The target is an HPt domain-containing protein from Flavihumibacter, possibly a single domain of it. Its site is a largely helical surface bordered by a loop near the N terminus, and the binder is a 125-residue nanobody. All structures and binding outcomes here are computed predictions, not experimental findings.

Target sequence: MPVMKTETFDFSAVFDSAYLLEVHDNDLNAIAEIFMTAHEQIINEIHLSKPFAERGDAESLRQRFHRIKPLWGFSGLHYWQQHVQVFEDFCCRKPDRENLKESYHRLIQQMEIGLNLLEMESNRLKNHLH

Starting nanobody: EVQLVESGGGLVEAGGSLRLSCVASGLTPEDVILAWFRQVPGQEREFVSHIFRKEPSPYYADSVKGRFTISRDNAKNAMYLQMNELKPDDTAVYYCAAVDLSSGRRRRYPGRAFWGQGTQVTVSS

Computed backbone of the complex, before any changes:
Amino acid sequence: MPVMKTETFDFSAVFDSAYLLEVHDNDLNAIAEIFMTAHEQIINEIHLSKPFAERGDAESLRQRFHRIKPLWGFSGLHYWQQHVQVFEDFCCRKPDRENLKESYHRLIQQMEIGLNLLEMESNRLKNHLH
Amino acid sequence: EVQLVESGGGLVEAGGSLRLSCVASGLTPEDVILAWFRQVPGQEREFVSHIFRKEPSPYYADSVKGRFTISRDNAKNAMYLQMNELKPDDTAVYYCAAVDLSSGRRRRYPGRAFWGQGTQVTVSS
């Protein structure tokens, strides 16, 4: 008997599933692609941001993180989107190098949790669709 | 006020086991991710494992997968890390963390990550 494609997916409560389904027109394949793309791009931007954190370049950090903020949002992970916004606002206040680095590392640790959850959900959704 | 208290660390020989505990107080939201991190002095803090209190879906760093098991007891507001087949490279201060995903005010500046004081794990060869 062939494996039947189900019409629904039970998203983890971490994700805003109502938002995801509404914004992506209930297209689970599109959502799966968004999860994979967001995961990859956020990791890359974090990597590229490290030199700016080390030298205390708040404006460059703000600009890099501004680019990843919508990726969290489109993934339905509003908690992390909000924390990126808080960090951008902090950068606008031109903190000294040590305070900037401390705030940056705290954000990176939180984002690592979000990235793990995104990877888990991406895998769950891919398995559901196959 | 949220407080996280780790316990169960100590000195153990390579190949041995330890069970870490993290007891949280003041933590009331159901939407909380509990996590373990570890840190060797002079190095960046390293992710170990996390679990979402609402769902039993644990996640592990590759370096500990198959050796460590995270679990929770929601009634006791506690999280555990069973560490088996310990290696000298597992020597670190282990921190419990909580990420509060508060759903009541999505636009408020947050719920924060909360950290415990850490418990030392030392694995001798």

Numbering is sequential along each chain. Each mutant derives from the current lead, initially the starting nanobody.

For A35V+Y59L, the predicted verdict is strongly unfavorable. Binder Ala35, in the framework, grazes target Ile113, while Tyr59 of CDR2 rests on target Asn116 and Met120 and hydrogen-bonds to Glu119. Leucine cannot make that bond, and valine may crowd the helix, but the mutant has no reliable bound model to check.

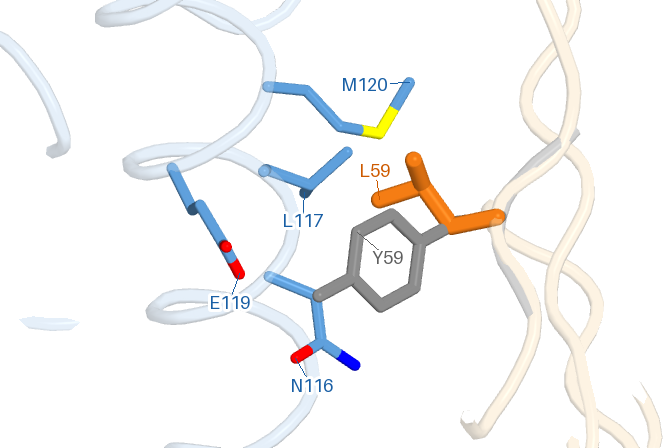
Y59L overlaid on the earlier pose, with the old side chain gray, the new orange, and target Asn116, Leu117, Glu119 and Met120 blue. In every panel, a dashed line is a polar contact in that particular model; the description keeps to bonds found in a majority of the models.

With I33V+L101T, the predicted call is sharply reduced binding. In the lead, binder Ile33 touches target Ile113 and Leu117, and binder Leu101 meets target Val14, Tyr79 and Trp80. The mutant cannot be placed confidently; smaller or more polar side chains probably cover this hydrophobic surface poorly.

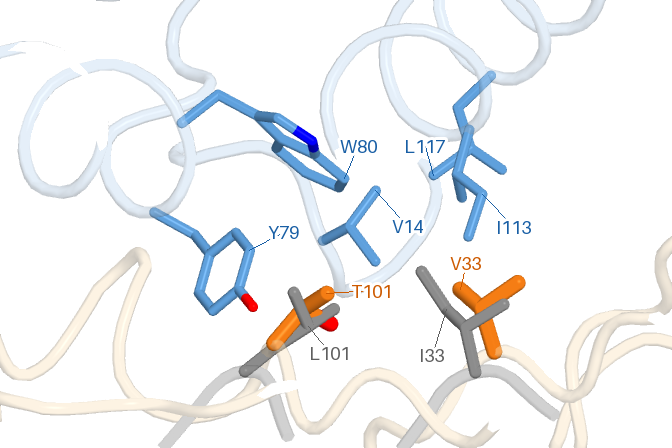
I33V+L101T beside target Val14, Tyr79, Trp80, Ile113 and Leu117.

Following K54R+R107I, the nanobody is expected to bind more strongly, and both changes are kept. Binder residue 54 still contacts target Ala13, while binder residue 107, previously without a stable partner, now brushes target Gln82. So small a difference does not explain the gain.

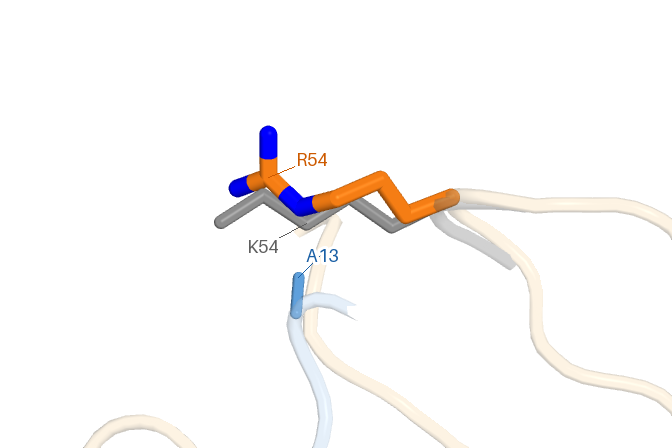
K54R beside target Ala13.

Versus the current lead, I33M+G111M is predicted to bind far worse. Before the changes, binder Ile33 contacts target Trp80, Ile113 and Leu117, and the backbone of binder Gly111 hydrogen-bonds to target His83. No dependable pose emerges afterward, perhaps because methionine needs more room than these positions offer.

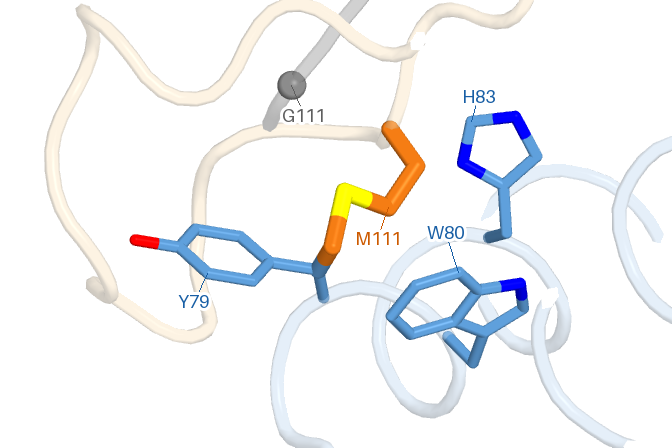
G111M beside target Tyr79, Trp80 and His83.

For S103P+G104S, the computed verdict is strongly unfavorable. Binder residue 103 has no lasting contact in either form, but binder residue 104 loses its backbone hydrogen bond to target Gln82. Adding proline and removing glycine both restrict the backbone and may reshape CDR3.

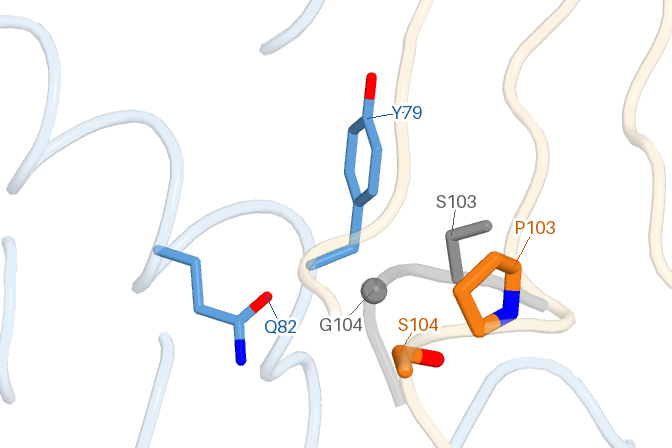
S103P+G104S beside target Tyr79 and Gln82.

With F52L+L101R+G104N, the prediction is greatly reduced binding. The changes remove the binder's ring against target Ala13 and Val14, put a charge at the position facing target Val14, Tyr79 and Trp80, and replace the glycine bonded to target Gln82. Burying that charge is plausibly costly, though the new contacts are uncertain and no change is isolated.

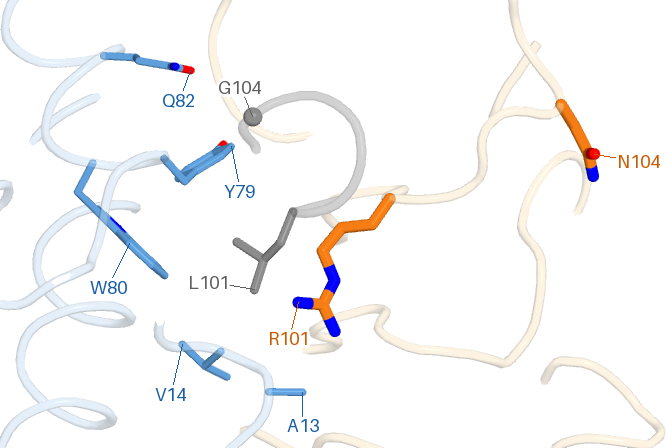
L101R+G104N overlaid on the earlier pose, with target Ala13, Val14, Tyr79, Trp80 and Gln82.

Following R106V+R112E+A113I, modelled binding is stronger, and this mutant becomes the current lead. Binder residue 112 trades a glancing contact with target Tyr79 for a backbone hydrogen bond to Gln110. Binder Ile113 spans target Gln109 and Gln110, where alanine reaches only the latter. These additions may outweigh the contact lost between binder Arg45 and target Gln109. Binder residue 106 remains unengaged.

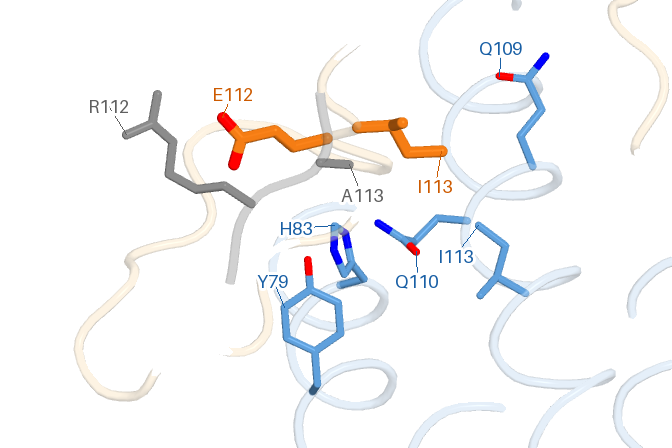
R112E+A113I beside target Tyr79, His83, Gln109, Gln110 and Ile113.

Versus the current lead, R53W+P58T is predicted to bind better and is carried forward. Before and after, binder residue 53 makes no persistent contact and binder residue 58 only skims target Met120. Elsewhere, binder Ile33 regains target Leu117, while binder Pro110 loses target Phe90. Any benefit seems indirect, possibly through the shape of CDR2.

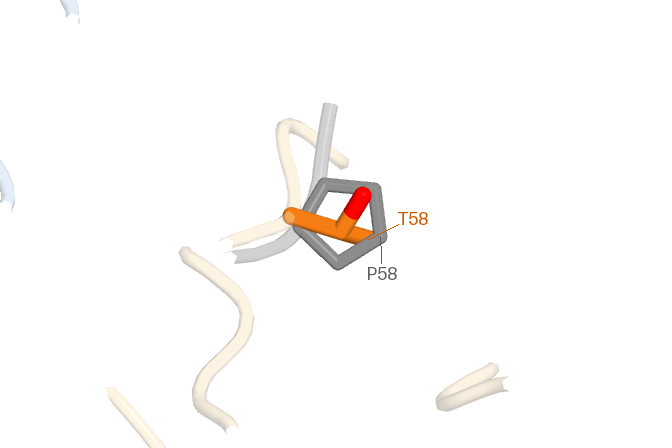
P58T, with no target residue near enough to draw.

For F52L+E55D+Y109E, the predicted verdict is unfavorable. Binder Leu52 keeps target Val14 but exchanges Ala13 for Leu117. Binder Glu55 hydrogen-bonds to target Ser12 and the Ala13 backbone, whereas aspartate scarcely reaches Ser12. Binder Ile33 and His50 also lose target Leu117 and Ile113, respectively. Target Arg106, already touching binder residue 109, gains a salt bridge to it and a backbone hydrogen bond from binder Pro110, apparently too little to compensate.

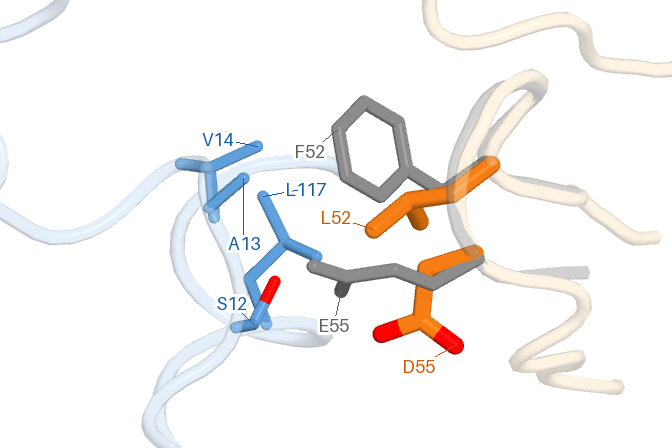
F52L+E55D beside target Ser12, Ala13, Val14 and Leu117.

With E55D+E112D, the computed call is reduced binding. Binder Asp55 still bonds to target Ser12 but loses Ala13, and binder Ile33 leaves target Leu117. Binder Asp112 keeps its backbone bond to target Gln110 and adds one to Tyr79, while binder Pro110 recovers target Phe90. The shorter reach at binder position 55 may contribute to the decline.

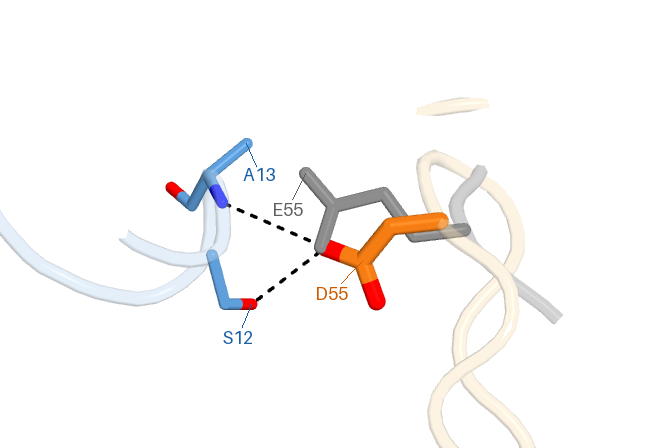
E55D beside target Ser12 and Ala13.

Following I33R+L101W, the nanobody is expected to bind far more weakly. Both original side chains sit on the hydrophobic patch around target Trp80 and Leu117, and the mutant yields no trustworthy complex. Arginine's charge, tryptophan's bulk or both probably fit badly there.

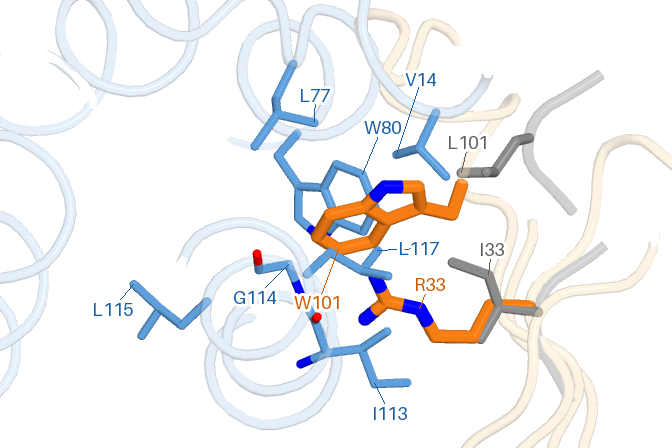
I33R+L101W overlaid on the earlier pose, with target Val14, Leu77, Trp80, Ile113, Gly114, Leu115 and Leu117.

Versus the current lead, D100I+I107S is modelled to bind worse. Binder residue 100 only grazes target Tyr79 either way. In this lead, binder Ile107 lies across target Gln82, His83 and Val86, whereas serine merely brushes His83. Losing that nonpolar cover is a likely cost, even though binder Pro110 picks up target Phe90.

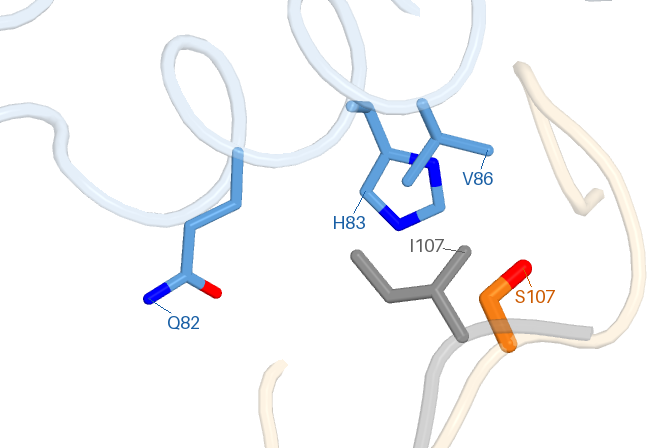
I107S beside target Gln82, His83 and Val86.

For V99L+P110Y, the predicted verdict is roughly neutral, and the lead is unchanged. Binder residue 99 keeps target Tyr79 and adds Gln110 and Ile113; binder residue 110 keeps target Val86 and Phe87 and adds Phe90 and Ser103. Binder Ile33 loses target Leu117. The larger side chains appear to fit without a net benefit.

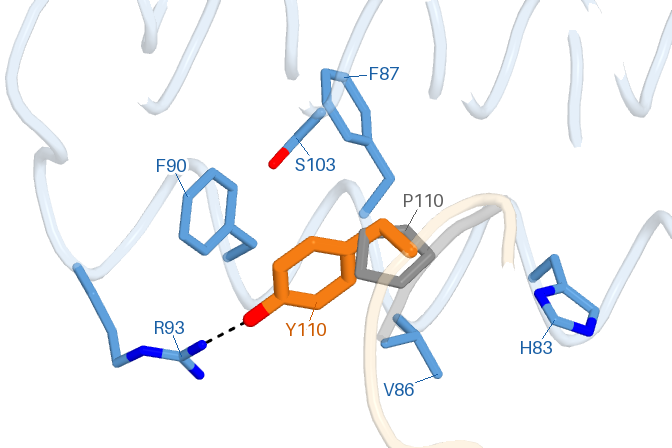
P110Y beside target His83, Val86, Phe87, Phe90, Arg93 and Ser103.

With E55D+I107V+Y109F, the prediction is reduced binding. All three binder positions keep their partners, except that residue 55 stops resting against target Ala13 while retaining its hydrogen bonds. Binder Ile33 loses target Leu117, but that also happens in the neutral mutant. The contacts explain little here, although small losses from trimmed side chains may add up.

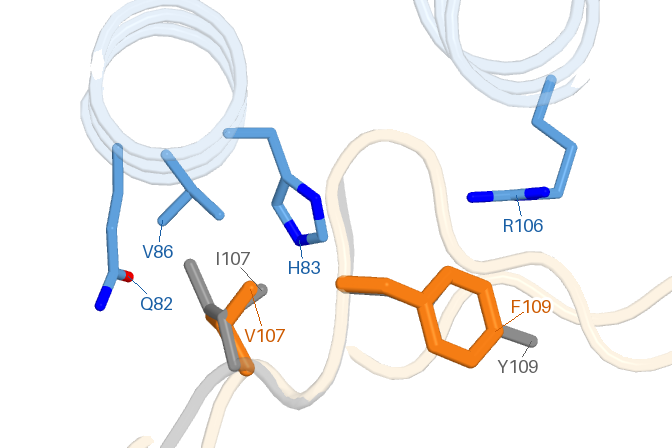
I107V+Y109F beside target Gln82, His83, Val86 and Arg106.

Following A35K+I107W, computed binding is much weaker. A long, charged lysine replaces the binder alanine next to target Ile113, and a bulky ring replaces the isoleucine on target Gln82, His83 and Val86. Either could obstruct docking, but the mutant's placement is too uncertain to tell.

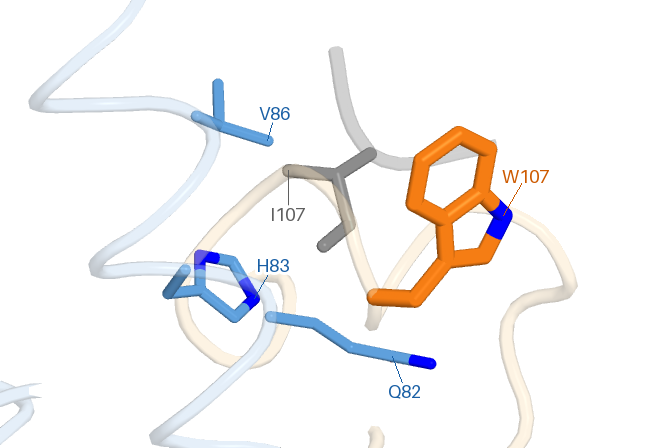
I107W overlaid on the earlier pose, with target Gln82, His83 and Val86.

The best design overall carries R53W+K54R+P58T+R106V+R107I+R112E+A113I. Its interface is modelled with confidence, and its predicted binding is far better than that of the starting nanobody.

Final sequence: EVQLVESGGGLVEAGGSLRLSCVASGLTPEDVILAWFRQVPGQEREFVSHIFWREPSTYYADSVKGRFTISRDNAKNAMYLQMNELKPDDTAVYYCAAVDLSSGRVIRYPGEIFWGQGTQVTVSS

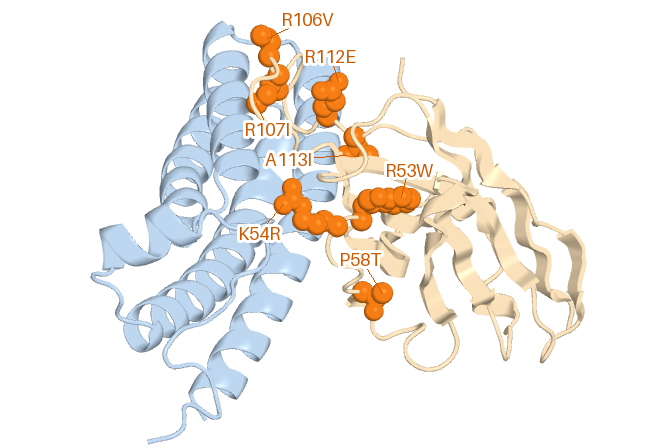
The final complex, with the target pale blue, the binder pale orange, and side chains that differ from the start as orange spheres.

The predictions favor a binder that covers the target's hydrophobic patch with medium-sized aliphatic side chains, Ile33 and Leu101, supported by its Phe37, His50 and Val99. In CDR2, they favor Phe52 and a full-length glutamate at 55 against the target loop, and Tyr59 bonding to target Glu119. In CDR3, they favor isoleucines at 107 and 113 lying on the helices, with backbone hydrogen bonds from Gly111 and Glu112 to target His83 and Gln110. Binder positions 99 and 110 tolerate more bulk.

Mutants fare worse in the predictions when they alter size or polarity at binder positions 33 and 101, enlarge Ala35 or Gly111, shorten Phe52, Glu55, Tyr59 or Ile107, or stiffen the loop at 103 and 104. Because every mutant combines changes, these preferences for individual positions remain inferences.